# Fitting a minibinder to methylmalonyl-CoA mutase

The surface this binder covers is made of helices, loops and a stretch of strand near the target's N-terminus, and it carries both acidic and basic side chains. The target is a methylmalonyl-CoA mutase protein from Nitrososphaerota, possibly a single domain of it.

Target sequence: MKQKAQTRNIKILVAKLGLDGHDRGALVLCRAFRDAGMEVIYSGLFATPERVAQIAEDEDVDAIAMSLLNGAHGTLFPRVVKALKKKKINDVLVVGGGVIPEIDHKDLIKAGVDHVFGPGTPLPTIIDHINTGVAKLRKI

The binder has 83 residues, with three strands between two helices.

Starting sequence: SEEEIERFLERLARRLEEGVEEARRRGRAASFRVRYNPESGRFTVKVYMRSAGSDGRIRVYPVRSYSPEEIERLAMELLERLQ

Modelled complex:
């Protein structure tokens, strides 16, 4: 049997949660991640946290990048983490971004989100955090 | 049963850890992941190896099967081929 190394070593799910219809930022992220050499899965609009966790399981992703602009991050992001925990998935990097006040960052980290990017974080910085975080979870 | 799957995954992970430790003794940076999807019944094993070359790239070697016997065989054959 022939085993071939994958040329794109990170599979990332870009998740658009809840009733947030603002998909332009999520699509920009998808493009940036693809340009950086990642395999990108897009959740589509209005995914539930439980649906996001199911896609992550079925696609065997390395990371989830959650994008949200409507202020519901305090509820929805922790629910993604909870859904992954229920599935016994503990090796997927979970990051969030959007219009998320800095005061909320600590609570999201306490809930198990691995990192939260503030508004205006450059795309290369986001990509670097993802590359580093996935490598750390792989213990390599 | 769920308990049988869990015991199998624990045993498979121990065998993979032994194989990865052997690769590390030979100077290879290596690790692995084992996952079972209960919805599909699919086992996935990924072995991660850091390239020895100047670029330091991580290479990913996946194997997948719906059979515990087959995934264990494929995973052990993969480790043997990779060192």
């Amino acid at each position: 049997m022939k085993q071939k190394a994958q040329t794109r070593n990170i599979k990332i799910l870009v998740a658009k949660l809840g009733l947030d219809g603002h998909d332009r930022g999520a699509l920009v992220l998808c493009r940036a991640f693809r340009d950086a050499g990642m395999e990108v899965i897009y959740s589509g609009l209005f995914a539930t946290p439980e649906r996001v966790a199911q896609i992550a399981e079925d696609e065997d992703v390395d990371a989830i990048a959650m994008s949200l602009l409507n202020g519901a991050h305090g509820t929805l992001f922790p629910r993604v983490v909870k859904a992954l925990k229920k599935k016994k998935i503990n090796d997927v990097l979970v990051v969030g971004g959007g219009v998320i006040p800095e005061i909320d960052h600590k609570d999201l980290i306490k809930a198990g989100v691995d990192h939260v990017f503030g508004p205006g974080t450059p795309l290369p910085t986001i990509i670097d955090h993802i590359n580093t975080g996935v490598a750390k979870l792989r213990k390599i | 049963s769920e308990e049988e799957i869990e015991r199998f995954l624990e045993r498979l992970a121990r065998r993979l850890e032994e194989g990865v430790e052997e690769a590390r003794r030979r100077g290879r940076a290596a690790s692995f992941r084992v996952r079972y999807n209960p919805e599909s019944g699919r086992f996935t094993v990924k072995v991660y190896m850091r390239s020895a070359g100047s670029d330091g790239r991580i290479r990913v070697y996946p194997v997948r099967s719906y059979s515990p016997e087959e995934i264990e065989r494929l995973a052990m054959e993969l480790l043997e081929r990779l060192q």

All structures and effects on binding here come from computation, not experiment. Each trial makes substitutions in the parent, the best design so far. Target residues are always marked as such, and all others belong to the binder.

## Trial 1: Y36N and R81Q

Problem: Do Y36N and R81Q leave predicted binding intact?

Solution: No, they impair it severely in the model. In the parent, Y36 on strand 1 grazes target E57, and R81 on helix 2 rests against target Q3. The variant has no reliable placement, and these modest contacts do not explain why.

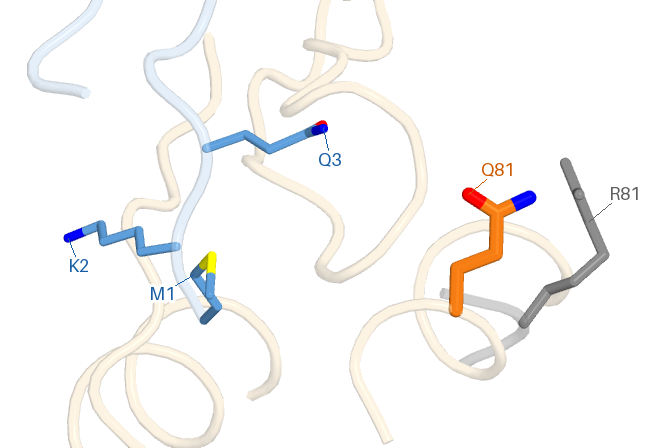
R81Q near target M1, K2 and Q3, with the old side chain gray, the new one orange and target residues blue. Here and below, any dashes link polar atoms that lie close in one sampled model; some don't hold up in repeat predictions, and the text doesn't count them.

## Trial 2: R35K and Y36K

Problem: Could R35K and Y36K cost the binder some of its grip?

Solution: Yes, the predicted grip loosens greatly, and no dependable complex emerges. R35 on strand 1 forms salt bridges with target D60 and D91. Lysine keeps the charge but lacks arginine's broad, forked tip, which may be needed to span those carboxylates. Replacing the neighboring Y36 could also contribute.

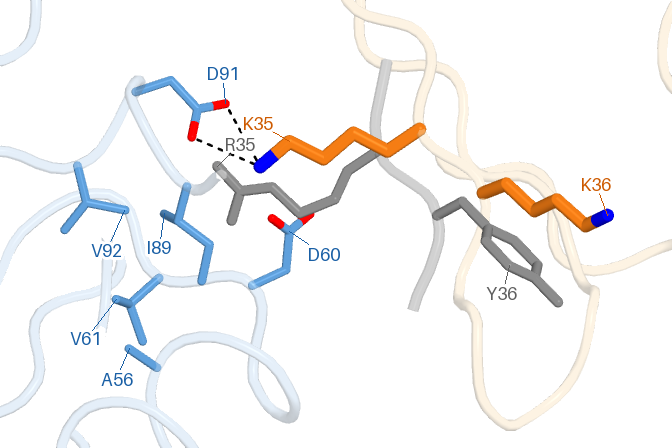
R35K and Y36K near target D60, I89 and D91.

## Trial 3: E39S and Y61H

Problem: Are E39S and Y61H expected to increase affinity?

Solution: Yes, an increase is expected, and both are carried forward. The loop residue E39 only brushes target Q54 and E57, whereas S39 hydrogen-bonds to target Q54. On strand 3, Y61 lies against target A5, while H61 has no lasting contact. A small neutral hydroxyl plausibly suits the acidic surroundings better than glutamate, though neither substitution is tested alone.

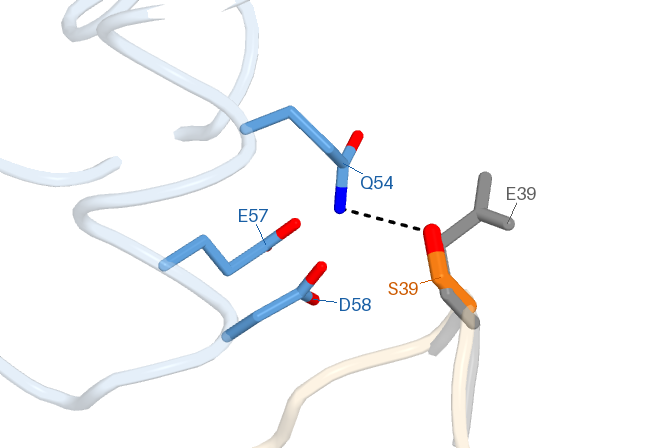
E39S near target Q54, E57 and D58.

## Trial 4: E2N, A30V, R35K and Y48F

Problem: What verdict describes the predicted effect of E2N, A30V, R35K and Y48F on binding?

Solution: Decline, and a large one, with no trustworthy pose. In the parent, E2 on helix 1 pairs with target K88, A30 on strand 1 grazes target I140, and Y48 on strand 2 leans on target R138. R35 bridges target D60 and D91, and a second setback involving R35K makes that substitution a suspect.

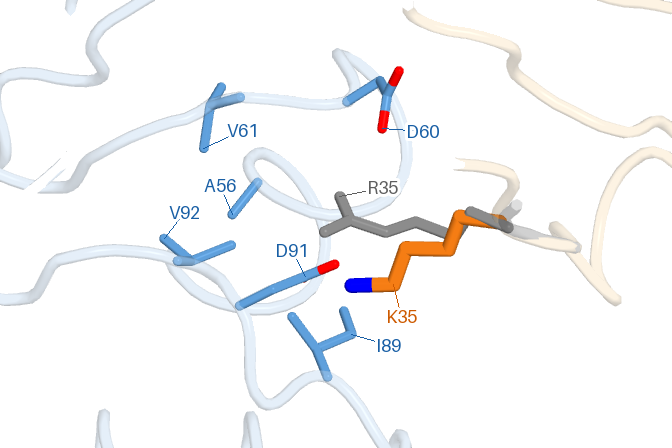
R35K laid onto the parent's pose, near target D60, I89 and D91.

## Trial 5: R33A, R35E, Y48Q and V60Y

Problem: Would R33A, R35E, Y48Q and V60Y disrupt binding?

Solution: Yes, predicted binding is badly disrupted, leaving the binder's position uncertain. The strand 1 arginines both pair with target D60, so removing one charge and reversing the other probably turns attraction into repulsion. Y48Q also takes away the ring beside target R138, and V60Y adds bulk where strand 3 meets target N9.

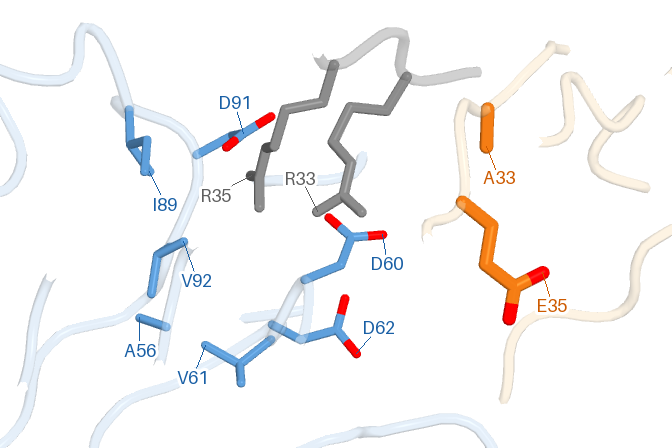
R35E and R33A laid onto the parent's pose, near target D60, D62 and D91.

## Trial 6: N37Y and R57E

Problem: Do N37Y and R57E leave binding intact?

Solution: No, they are predicted to impair it greatly. N37 on strand 1 touches target E57 and hydrogen-bonds to target D58. The larger Y37 bonds to target D60 instead and reaches target I89. In a loop, R57 skims target K4 and A5, whereas E57 forms a salt bridge with target R8. The binder shifts, and S39 trades target Q54 for target E57, which S40 and R42 also engage. The new contacts apparently fail to repay the rearrangement.

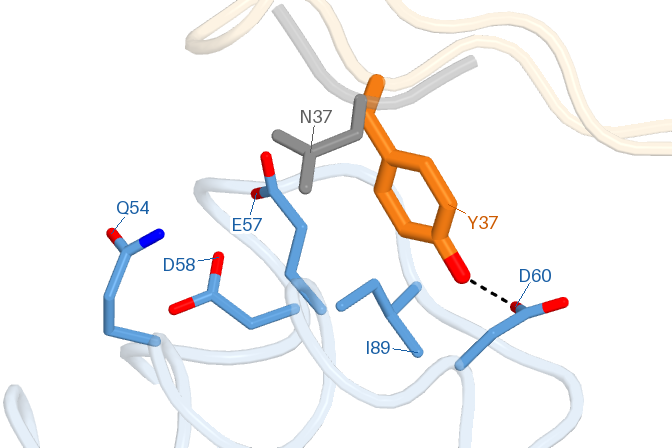
N37Y near target E57, D58, D60 and I89.

## Trial 7: E6D, A29M, Y48W and R57D

Problem: Could E6D, A29M, Y48W and R57D weaken the binder's grip?

Solution: Yes, the modelled grip loosens sharply. On helix 1, E6D loses a salt bridge to target K88, perhaps because aspartate is shorter. The loop residue M29 still meets target I140, W48 still meets target R138, and D57 finds no steady partner. Hydrogen bonds from S39 to target Q54 and from R42 to the backbone of target D58 also vanish. No single substitution can be blamed.

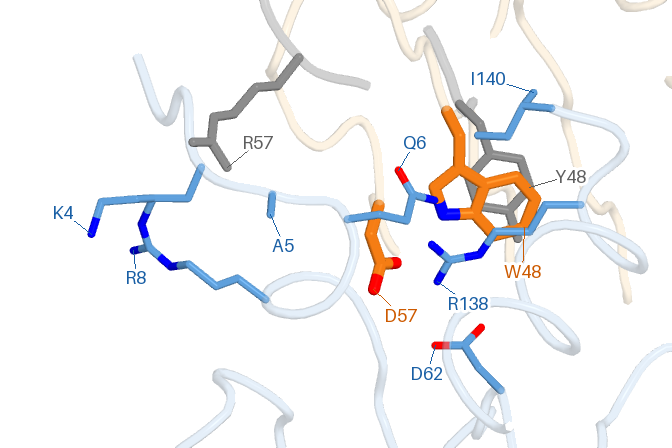
Y48W and R57D near target K4, A5, D62 and R138.

## Trial 8: K46L

Problem: Is K46L expected to increase affinity?

Solution: No, a large decrease is expected, and the variant cannot be placed reliably. K46 on strand 2 forms a salt bridge with target D60 and hydrogen-bonds to its backbone. Leucine can do neither, which suggests that this acidic loop needs a positively charged donor opposite it.

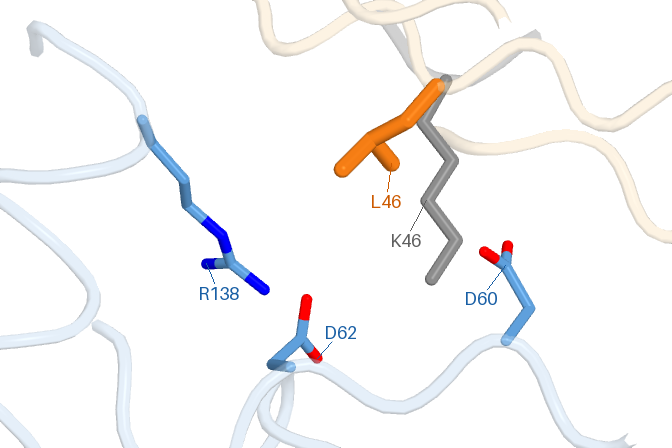
K46L laid onto the parent's pose, near target D60, D62 and R138.

## Trial 9: R33H and V60E

Problem: What do R33H and V60E mean for predicted binding?

Solution: Decline, steep enough that no credible pose remains. R33 pairs with target D60 and lies against target D91, while V60 touches target N9. Histidine is shorter and mostly neutral, so it probably cannot keep the salt bridge. The added glutamate may also be unwelcome near an acidic patch.

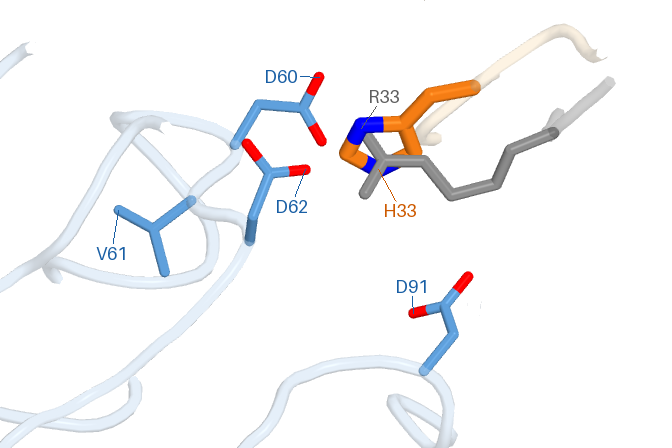
R33H laid onto the parent's pose, near target D60, D62 and D91.

## Trial 10: A29L, R33M, N37Y and Y48W

Problem: Would A29L, R33M, N37Y and Y48W disrupt binding?

Solution: Yes, severe disruption is predicted. L29 and W48 preserve contact with target I140 and R138 respectively, but M33 only grazes target D91. Target D60 loses its salt bridges to positions 33, 35 and 46 and takes a hydrogen bond from Y37. The binder shifts, and S39, S40 and R42 engage target E57 as in trial 6, hinting that the shared N37Y drives the movement.

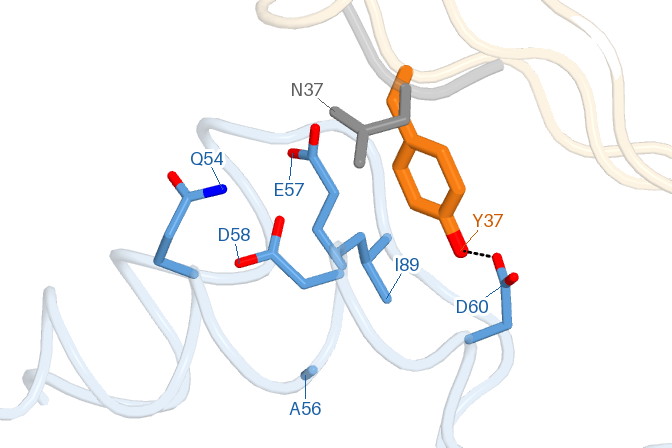
N37Y near target Q54, E57, D58, D60 and I89.

## Trial 11: R35L and V60Y

Problem: Does binding stay intact with R35L and V60Y?

Solution: No, computed binding suffers heavily, with no convincing complex. Leucine cannot replace the salt bridges from R35 to target D60 and D91, and tyrosine may crowd target N9 where valine fits. Lysine, glutamate and leucine have all fared poorly at position 35, though always alongside other substitutions.

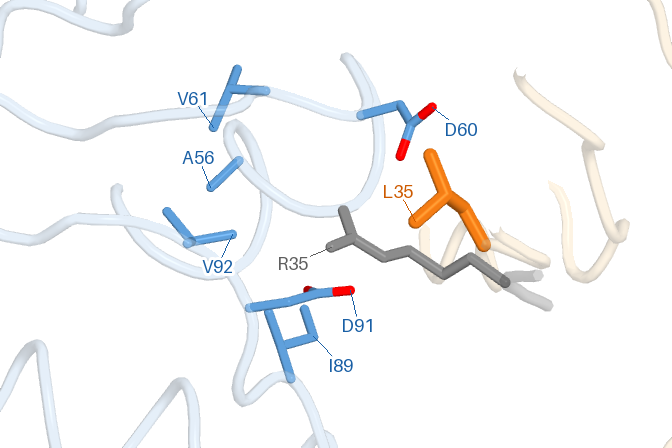
R35L laid onto the parent's pose, near target D60, I89 and D91.

## Trial 12: P62V

Problem: Could P62V cost the binder some grip?

Solution: No, the predicted grip tightens, and this variant becomes the parent. P62 on strand 3 has no stable contact, but V62 makes a backbone-to-backbone hydrogen bond with target Q6. Valine favors strands and has the amide hydrogen that proline lacks, which probably helps it pair with the target's strand.

The binder also shifts. Target D60 gives up R33, R35 and K46 for a salt bridge with R42 and a hydrogen bond with T44, both on strand 2. The gain comes even though K46 moves near the positive target R8.

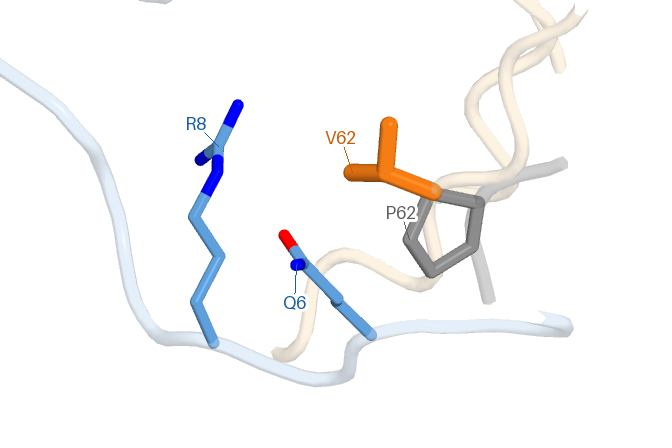
P62V near target Q6 and R8.

## Trial 13: P68M

Problem: Is P68M expected to raise affinity?

Solution: No, a decrease is expected. Position 68 on helix 2 makes no lasting target contact with either side chain. Yet the pose moves, and target D60 returns from R42 and T44 to R33, R35 and K46. Reversing the previous rearrangement may be the cost, but the contacts do not show how methionine causes it.

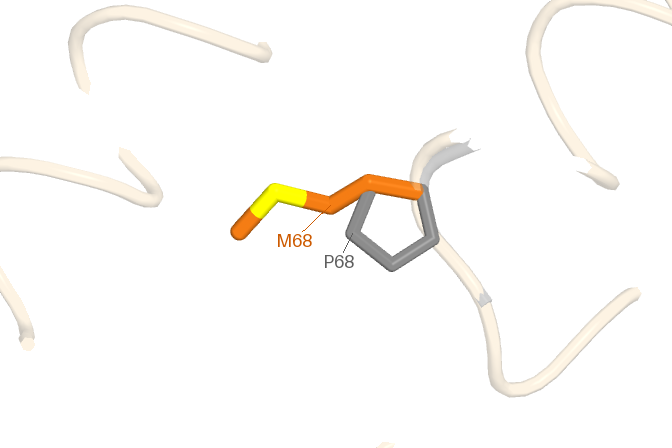
P68M with the parent laid onto the new pose and no target residue close enough to draw.

## Trial 14: A30V, S40K, M49L and Y66R

Problem: Which word sums up the predicted effect of A30V, S40K, M49L and Y66R on binding?

Solution: Improvement, and all four are kept. The loop residue S40 has no steady partner, whereas K40 rests against target D58. Position 30 on strand 1 and position 49 on strand 2 still only brush target I140, and loop position 66 remains without a lasting contact. A lysine beside an acidic helix is a plausible explanation, but its contribution is not isolated.

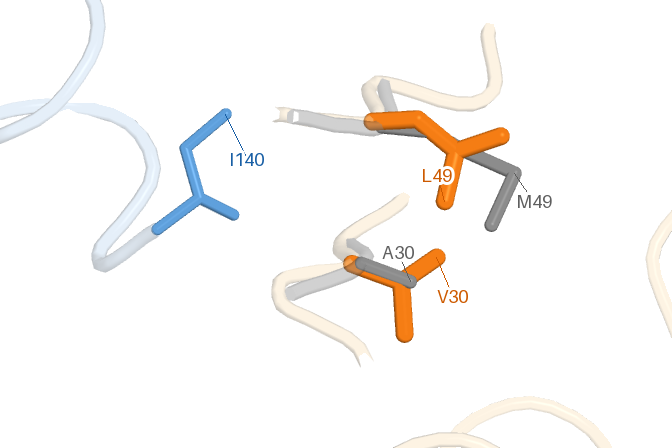
A30V and M49L near target I140.

## Trial 15: R35H, S39N, K46L and L74P

Problem: Would R35H, S39N, K46L and L74P disrupt binding?

Solution: Yes, modelled binding is severely disrupted, and no reliable pose is found. In this parent, R35 pairs with target E57 and bonds to the backbone of target K87 and K88. K46 pairs with target D62 and bonds to the backbone of target D60 and V61. Losing these charges probably matters, given that K46L alone harmed an earlier parent. S39N may also disturb the bond to target Q54, and proline may kink helix 2 where L74 skims target K4.

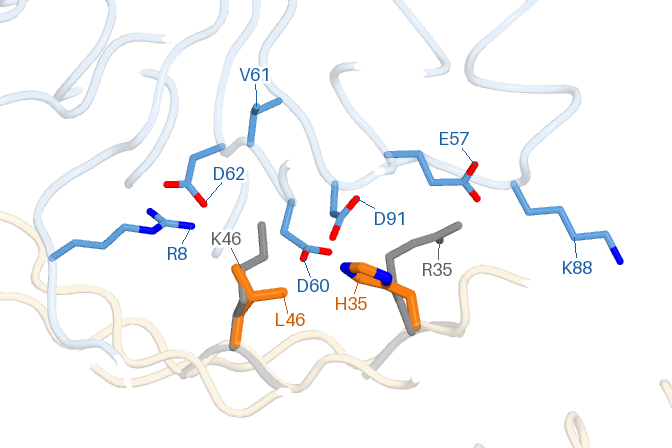
R35H and K46L laid onto the parent's pose, near target E57, D60, D62 and K88.

## Trial 16: R59M

Problem: Does R59M leave binding intact?

Solution: No, it greatly impairs predicted binding. R59 on strand 3 hydrogen-bonds to target N9, while M59 settles against target T7. Y48 also loses its hydrogen bond and packing with target D62. Although R33 is no longer close to the like charge of target R138, that relief and the methionine's packing seem too little to replace the polar contacts.

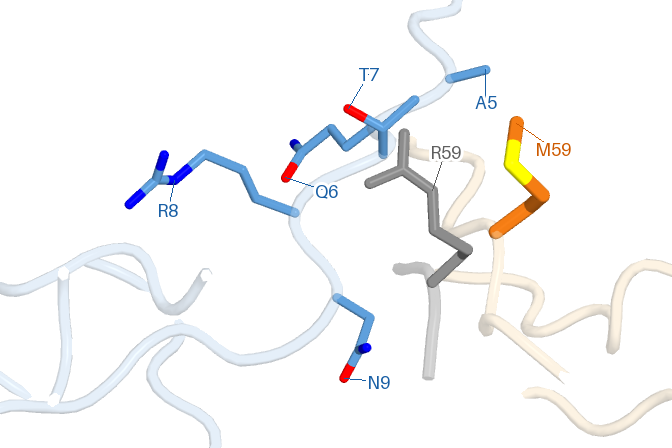
R59M near target T7, R8 and N9.

## Trial 17: E70L

Problem: Could E70L loosen the binder's grip?

Solution: Yes, the computed grip becomes far weaker. E70 on helix 2 forms a salt bridge with target K4, whereas L70 merely grazes target Q3. Elsewhere, R50 loses its packing against target I140, and I58 against target V134. The charge pair may therefore help steady the wider interface.

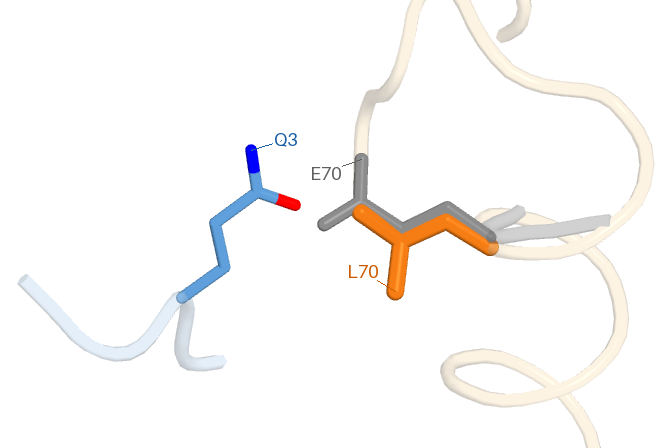
E70L near target Q3, with the parent laid onto the new pose.

## What this target wants from a binder

The best design comes from trial 14 and is predicted to bind far better than the start, with a confidently modelled interface. It carries A30V, E39S, S40K, M49L, Y61H, P62V and Y66R.

Final sequence: SEEEIERFLERLARRLEEGVEEARRRGRAVSFRVRYNPSKGRFTVKVYLRSAGSDGRIRVHVVRSRSPEEIERLAMELLERLQ

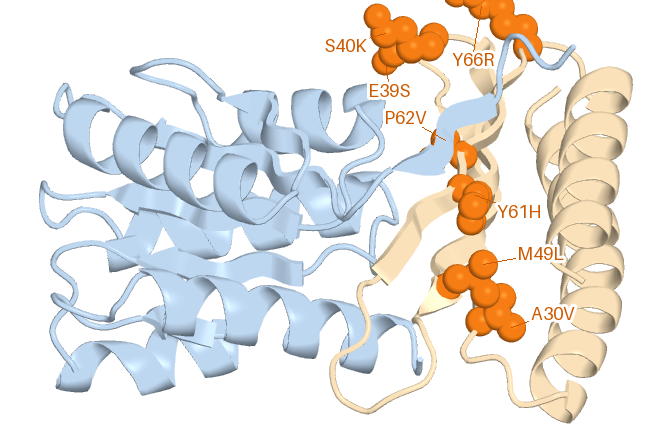
The whole final complex, with the target pale blue, the binder pale orange and side chains that differ from the start as orange spheres.

The predictions favor long, positive side chains at positions 33, 35, 42 and 46, facing target D91, E57, D60 and D62 respectively. Of these, only K46 is tested alone. Compact polar residues fit among them: N37 bonds to target D58, S39 to target Q54 and T44 to target D60.

Along the target's N-terminal stretch, the predictions favor backbone pairing through strand-forming residues, with V60 opposite target R8 and V62 opposite target Q6. They also favor a hydrogen-bonding arginine at 59 for target N9 and an acidic residue at 70 for target K4. At the target's C-terminal end, the ring of Y48 lies against target R138, while R50 and the nonpolar I58 cover target A135 and I140.

The predictions argue against proline at 62 and against nonpolar replacements at 46, 59 and 70, and they prefer proline to methionine at 68. Less certainly, since other substitutions came along each time, they discourage replacing R33 or R35, putting tyrosine at 37, or altering Y48 or V60.